Mutating an antibody Fv against a Rhodotorula cupin protein

Our target was the (S)-ureidoglycine aminohydrolase cupin domain-containing protein from Rhodotorula.

Target sequence: MSTTQTIQITKAVASQPLIDGFPGGQLLDFAAFPSSSGPATAGVYRNLGNVPQFDVAGYPEDEFKYVIDGEMAVVQGGKEMVALAGDLVYIPKGAAFTVLPTVFTAVFFSARAPAFTKAPRFSAQL

Starting Fv, numbered sequentially along each chain: VH: EVQLEESGGGLVTPGGSLRLSCAASGYTFDAGMISWVRQTPEKRLEWVAFIIPFIGLMSYPDTVKGRFTISRDDAKNTLYLQMSSLQSEDTAMYYCTRDKFDSADYWGRGTTLTVSS VL: QAVVTQESALTTSPGETVTLTCRSSTGAITEDTFRNWVQEKPDHLFTGLIGARSNRFAGVPVRFSGSLIGGKAALTITGAQTEDEAIYFCALLNITAIVFGGGTKLTVL

The two are predicted to dock like this:
Amino acid sequence: MSTTQTIQITKAVASQPLIDGFPGGQLLDFAAFPSSSGPATAGVYRNLGNVPQFDVAGYPEDEFKYVIDGEMAVVQGGKEMVALAGDLVYIPKGAAFTVLPTVFTAVFFSARAPAFTKAPRFSAQL
Amino acid sequence: EVQLEESGGGLVTPGGSLRLSCAASGYTFDAGMISWVRQTPEKRLEWVAFIIPFIGLMSYPDTVKGRFTISRDDAKNTLYLQMSSLQSEDTAMYYCTRDKFDSADYWGRGTTLTVSS
Amino acid sequence: QAVVTQESALTTSPGETVTLTCRSSTGAITEDTFRNWVQEKPDHLFTGLIGARSNRFAGVPVRFSGSLIGGKAALTITGAQTEDEAIYFCALLNITAIVFGGGTKLTVL
């Protein structure tokens, strides 16, 4: 298999059936590449709003979320912060915060290897 | 193939401390949930700690909170459970588990902890 | 805190269909709270069977199926085999807690 430098377009990412990541959160990783500072992964995340709020003691990697629908709400340092559609959120590695049980969908870019894939059938394309 | 092997169990007097280890092969800690679960002499299963690494969540039941700490060393591919202030009701077989929710749930063979005077 | 209740024991025969149930004291078990079914065989051999959304794990015989019916989780063994004699646990997960049922001892005579 030769390496290709082909542009990859993943269409309709917000409409794709997502898989369970953890209770209350679904996602799909749809693109990844290696880099000198480690792998990077892009995907879509949906917060279902159907579990109690919970605390994140230290976020495991640097991540951007771009909210495409709904409301992302967190509490950090006693302050509620809300991101709406069109807002960009940066979550630094190690950040501690509380996730509120709101409903939202976001595209993310995360400094991690891909882990939430449906099928490896097209390993040479996404 | 995923394999999990617990070690470090033994006999401890009440108030003592012990660290359990779980050596893992055939997987990476990148998704799902990793946990310590114990089976009591009465054959009840109880979770004692878990991590959901993807979101940095660590969780403990009230019965062990403040006494038990789950941790991992990714370079050694090893999960730990540090236990302190051990009580007789902590006597159990301890298992490490790797749960990918909708696709897999792997269990080790367990290691025995006995807390007795 | 939730209490998860299972039948303590059930007896079946080879070739029979048997259903084990799992109920929560806090309300109906849903796709968002159900975690898994786990089989325990002698000497402390635990094997996951059914996970979220009633997905059967790889390597688990097709005679095992999971479902959510009437607010309960159910594990159905269609055509039970003698090697299915074991203890079966269900578990729930709500993001911060895992609650196991007491386990059902299945005897296959």

All structures and binding effects here were computed rather than measured, and they may be mistaken.

We began with H:P53R + H:L57M + H:F101I, where H: and L: mark the binder's heavy and light chains, and unprefixed residues belong to the target. H:Pro53 grazed Pro60, H:Leu57 lay against Phe54, and H:Phe101 covered Gly21, Phe22 and Pro23. Predicted binding after these mutations was far weaker. The variant could not be placed reliably on the target. Losing the broad aromatic ring may have mattered, but any of the three could have been responsible. The starting design remained our reference, the best so far.

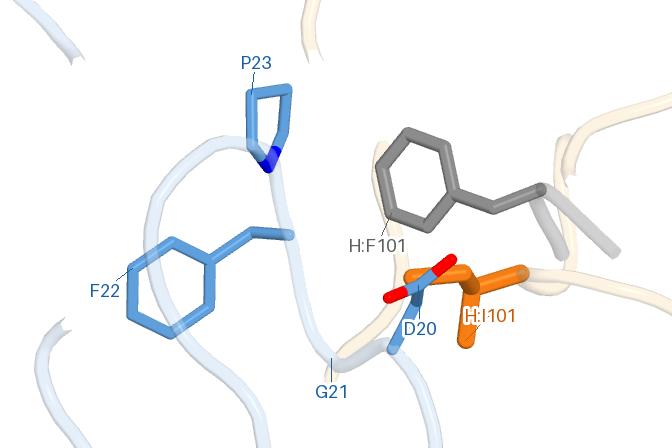
H:F101I, overlaid on the earlier pose near Asp20, Gly21, Phe22 and Pro23, with the old side chain gray, the new one orange and the target blue. These views use one predicted model apiece and draw its polar contacts as dashes; the description keeps to bonds found in a majority of the models.

Round two was H:D102R + L:F34H. H:Asp102 sat near the similarly charged Asp20, while L:Phe34 had no stable contact. The direction of predicted binding was upward. H:Arg102 packed against Ile19 and Asp20 and hydrogen-bonded to the Asp20 backbone, and L:His34 met Asp20 and Pro23. L:Asn94 also reached Pro52, though some contacts elsewhere were lost. Relief of charge repulsion was a plausible reason, but we could not divide the credit. The pair became part of the reference.

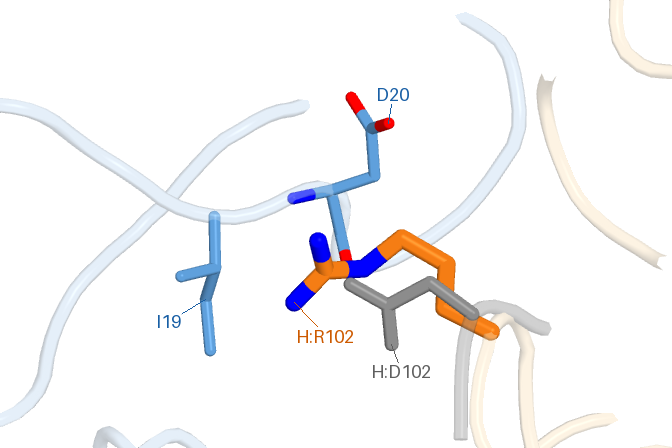
H:D102R beside Ile19 and Asp20.

Next came L:R53H + L:T96S. L:Arg53 formed a salt bridge with Asp20, and L:Thr96 rested on Phe54. Following these mutations, the modelled complex showed severely impaired binding. No dependable pose emerged. Histidine is shorter than arginine and mostly uncharged, so the salt bridge was a likely casualty, although serine also removed a methyl group near Phe54.

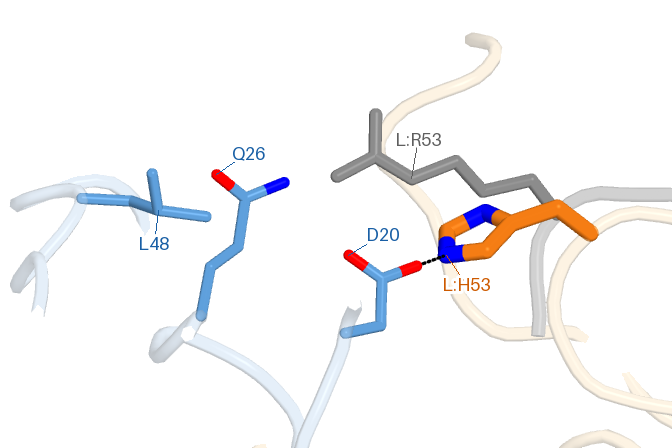
L:R53H with Asp20, Gln26 and Leu48.

Round four tested H:S103E, at a CDR-H3 serine that made no lasting contact. Predicted binding stayed about level. The glutamate found no steady partner either, which probably explained the result, and we kept the serine.

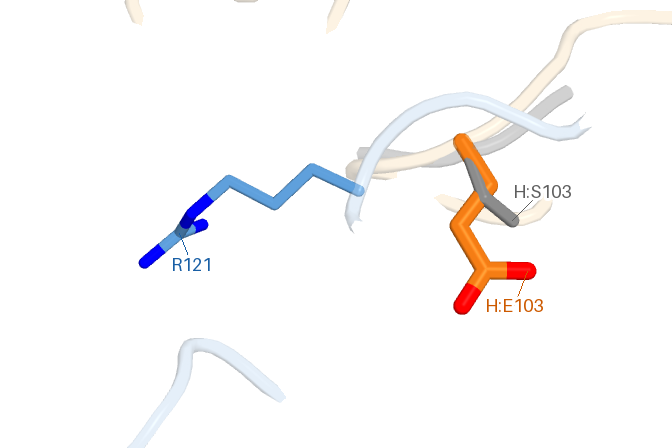
H:S103E with Arg121.

In round five we had H:P53D + L:I95V. The proline skimmed Pro60, and L:Ile95 nestled against Phe22, Val51 and Phe54. This change was predicted to hurt binding. The aspartate still skimmed Pro60, while the valine kept the isoleucine's partners and added Pro23, and L:Asn94 left Pro52. These contacts offered no clear explanation. The smaller valine may have fitted less snugly, or replacing the proline may have loosened CDR-H2.

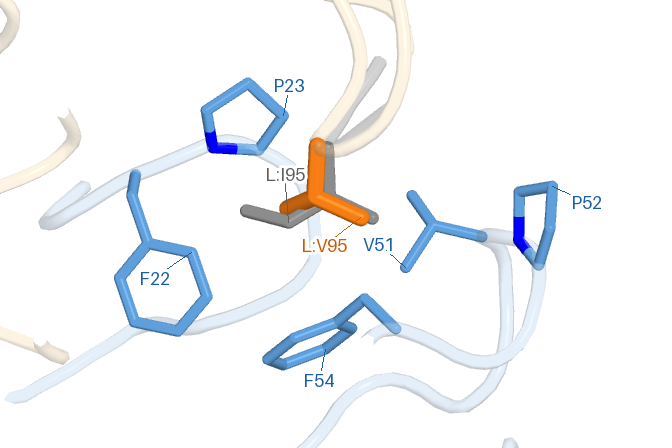
L:I95V among Phe22, Pro23, Val51, Pro52 and Phe54.

Round six combined H:P53T + H:F54S + L:T96H. The original residues touched Pro60 lightly, Phe116 and Phe54, respectively. Computed binding afterward was much weaker, and the pose became uncertain. A small polar serine would be a poor partner for the Phe116 ring, though the other two mutations could also have contributed.

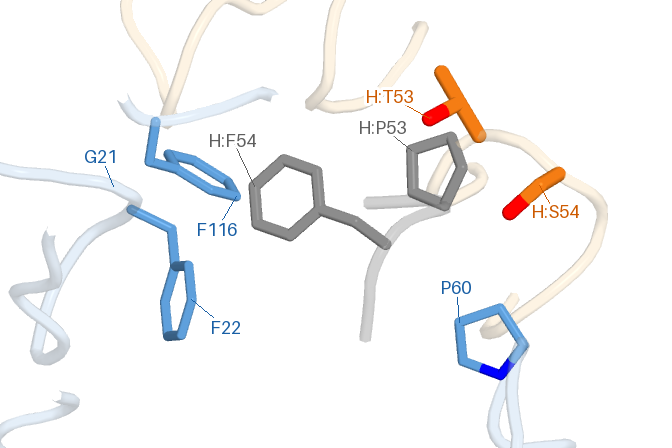
H:F54S and H:P53T, overlaid on the earlier pose near Gly21, Phe22, Pro60 and Phe116.

Then came H:R102T + L:N94K. H:Arg102 lay along Ile19 and Asp20, bonding to the latter's backbone, and L:Asn94 packed on Pro52. The predicted trend in binding was downward. Threonine kept the packing but lost the hydrogen bond, perhaps for lack of reach. Lysine gave up Pro52 and only brushed Pro23, and L:Thr96 slipped off Phe54. Either mutation could have carried the cost.

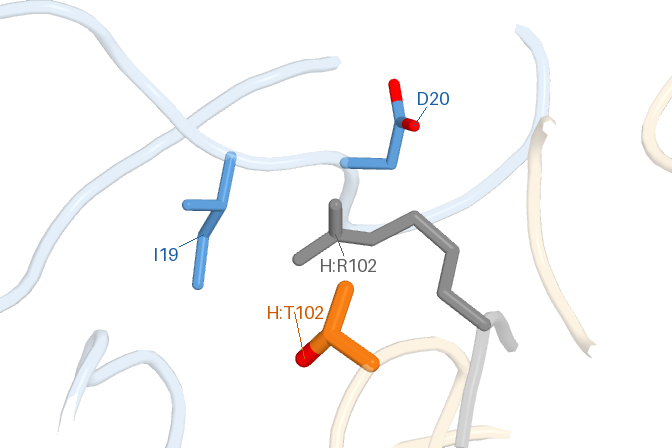
H:R102T beside Ile19 and Asp20.

Round eight was L:L93Y, at a CDR-L3 leucine that by now scarcely reached Pro23. The modelled complex showed greatly impaired binding. Tyrosine did pack on Pro23, but H:Arg102 lost its packing on Asp20, L:Asn94 left Pro52, and L:Thr96 left Phe54. The larger ring may have bought its own contact by displacing its neighbours.

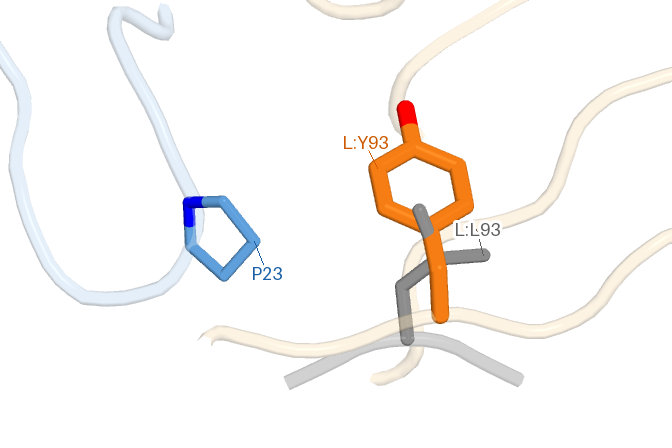
L:L93Y beside Pro23.

Round nine brought H:F54L + H:G56N + H:S103E. H:Phe54 leaned on Phe116, H:Gly56 shared a backbone hydrogen bond with Ala57, and H:Ser103 had no steady partner. Given these mutations, predicted binding rose. H:Leu54 settled among Phe22, Leu27, Arg112 and Phe116. H:Asn56 kept the Ala57 bond, added one to the Gly58 backbone and packed on Pro60.

The glutamate again made no steady contact and had been neutral alone, so the CDR-H2 pair seemed the likelier source of the gain. Leucine may have fitted that largely hydrophobic patch better than a rigid ring. The same three packing contacts lost in round eight disappeared here too, so their loss could not fully explain that earlier result. All three mutations entered the reference.

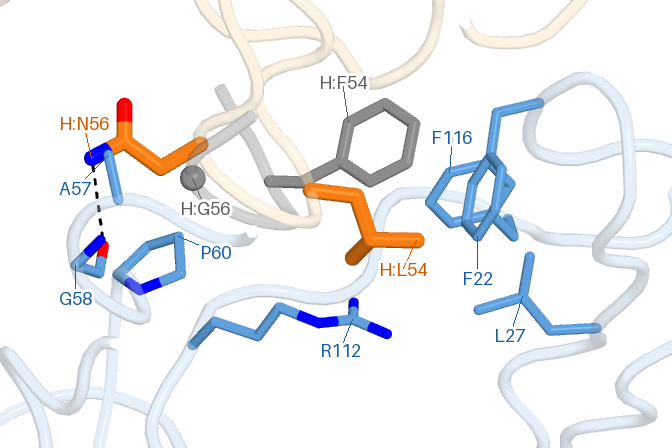
H:F54L and H:G56N with Phe22, Leu27, Ala57, Gly58, Pro60, Arg112 and Phe116.

Round ten tried L:R56H, at a CDR-L2 arginine with no persistent contact. The change was roughly neutral for predicted binding. Histidine just grazed Phe122, apparently too lightly to matter, and the reference stood.

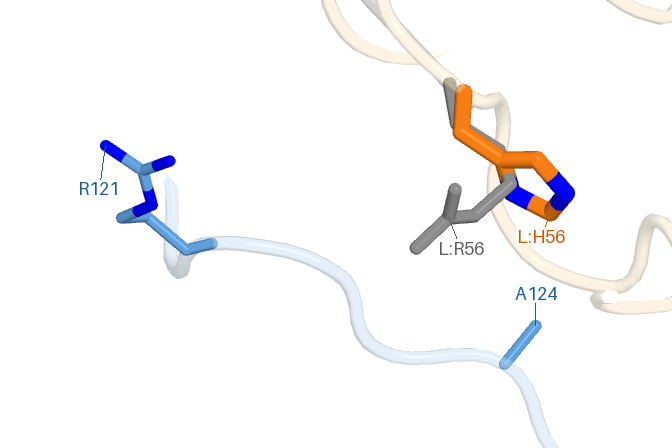
L:R56H with Arg121 and Ala124.

We then took L:R53W, replacing the arginine that paired with Asp20. Binding after this mutation was predicted to be far weaker. Tryptophan packed on Asp20 but could offer it no opposite charge. H:Arg102 picked up a salt bridge to Asp20 while leaving Ile19, and CDR-H2 lost contacts with Arg112 and Ala57. Together with round three, this suggested that Asp20 needed a long, positive partner from this particular position.

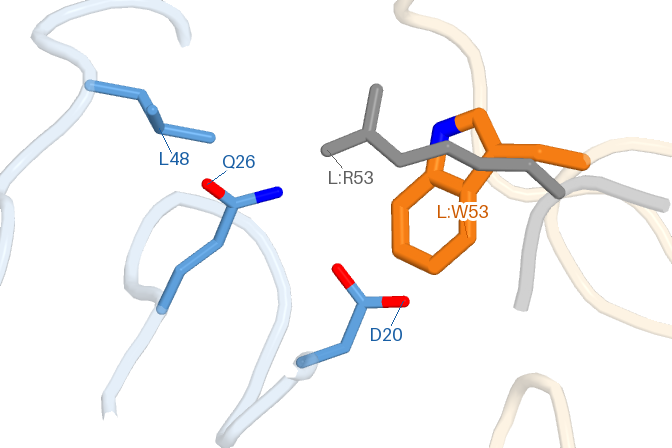
L:R53W with Asp20, Gln26 and Leu48.

Round twelve was H:A31Q + H:L54I + L:I95F. H:Ala31 brushed Ala115 and Phe116, H:Leu54 sat among Phe22, Leu27, Arg112 and Phe116, and L:Ile95 met Phe22, Val51 and Phe54. Predicted binding went sharply downward, leaving no trustworthy pose. Added bulk or altered branching could have spoiled the fit, but we could not tell where from this round.

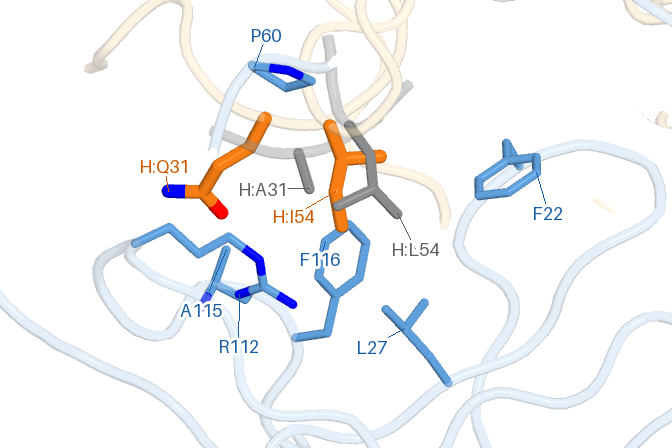
H:L54I and H:A31Q with Phe22, Leu27, Pro60, Arg112, Ala115 and Phe116.

Round thirteen took L:I95F by itself, at that same cluster of Phe22, Val51 and Phe54. The computed complex again showed severely impaired binding, with no reliable placement. The ring was probably too large for the space. This mutation was enough to account for the previous round, leaving the effects of H:A31Q and H:L54I unknown.

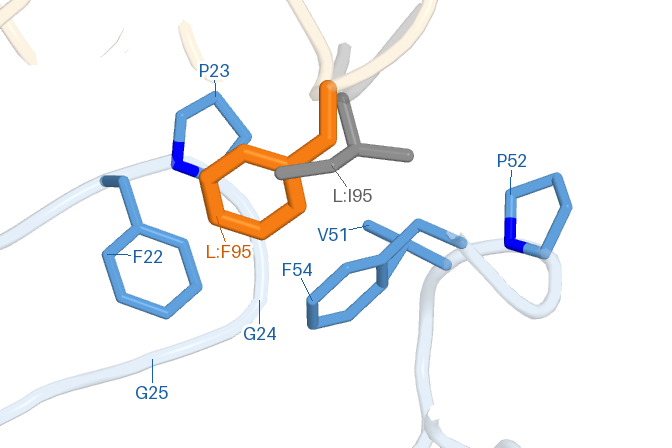
L:I95F, overlaid on the earlier pose near Phe22, Pro23, Val51, Pro52 and Phe54.

Next was H:N56T + H:K100L + L:R56W. H:Asn56 bonded to the backbones of Ala57 and Gly58 and touched Pro60, while the other two had no regular partners. Predicted binding held about level. Threonine preserved both hydrogen bonds and packed on Gly58 instead of Pro60. Leucine barely reached Asp20, and tryptophan lay on Phe122 and Ser123. The added contacts may have been minor, or gains and losses may have cancelled. The reference was unchanged.

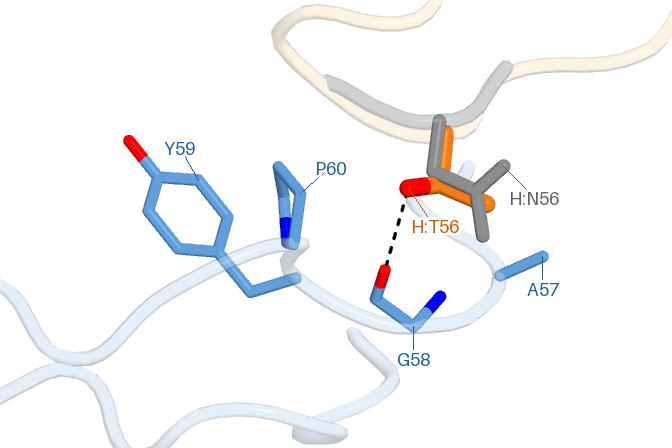
H:N56T with Ala57, Gly58, Tyr59 and Pro60.

Round fifteen was H:K100D, at the CDR-H3 lysine that lacked a stable contact. This change was predicted to help binding. The aspartate packed against Arg121. H:Arg102 left Ile19 to pack on Lys118 and bond to the Ala119 backbone, and H:Val2 reached Phe122. A negative charge probably suited this positively charged stretch better, although no salt bridge appeared. We kept the mutation.

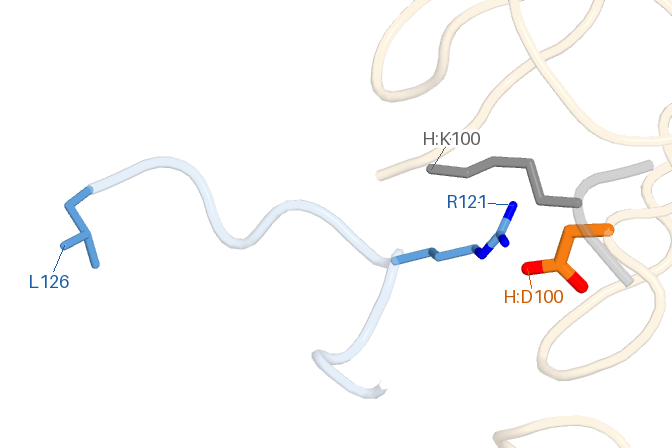
H:K100D with Arg121 and Leu126.

That gave the best design of the run, predicted to bind far better than the start and with a confidently modelled interface. It carried H:F54L + H:G56N + H:K100D + H:D102R + H:S103E + L:F34H.

Final Fv: VH: EVQLEESGGGLVTPGGSLRLSCAASGYTFDAGMISWVRQTPEKRLEWVAFIIPLINLMSYPDTVKGRFTISRDDAKNTLYLQMSSLQSEDTAMYYCTRDDFREADYWGRGTTLTVSS VL: QAVVTQESALTTSPGETVTLTCRSSTGAITEDTHRNWVQEKPDHLFTGLIGARSNRFAGVPVRFSGSLIGGKAALTITGAQTEDEAIYFCALLNITAIVFGGGTKLTVL

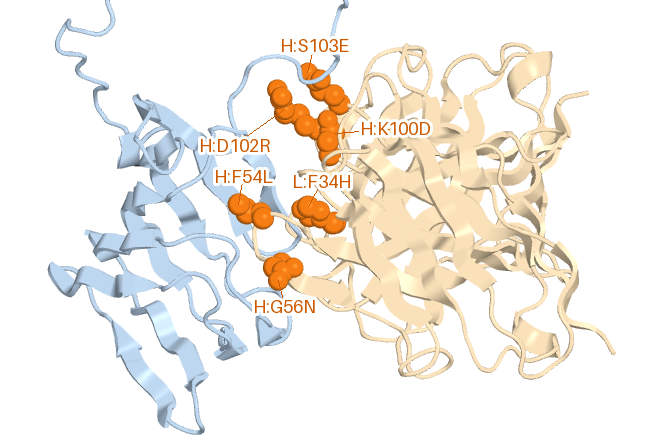
The final complex, with the target pale blue, the binder pale orange and the mutated side chains as orange spheres.

So what did this target want? The predictions favored hydrophobic side chains of the right size around Phe22. H:Phe101 covered Gly21 to Pro23, H:Leu54 reached Leu27 and Phe116, and L:Ile95 met Val51 and Phe54, with support from H:Ile52, H:Ile55 and H:Leu57. Beside Asp20, they favored the positive charge of L:Arg53, with L:His34 packing nearby. At heavy position 56, asparagine and threonine both supplied a hydrogen bond to the Gly58 backbone.

Toward the target's C-terminus, they favored acidic H:Asp100 beside Arg121, along with polar side chains able to reach the backbone. In the final model, H:Arg102 bonded to the backbone from Thr117 to Ala119, and the once idle H:Glu103 to that of Arg121 and Phe122.

The predictions argued against giving up the charge of L:Arg53 and against aromatic rings at light positions 93 and 95. They also advised caution with H:Pro53, since every variant that replaced it fared worse, though it was never changed alone.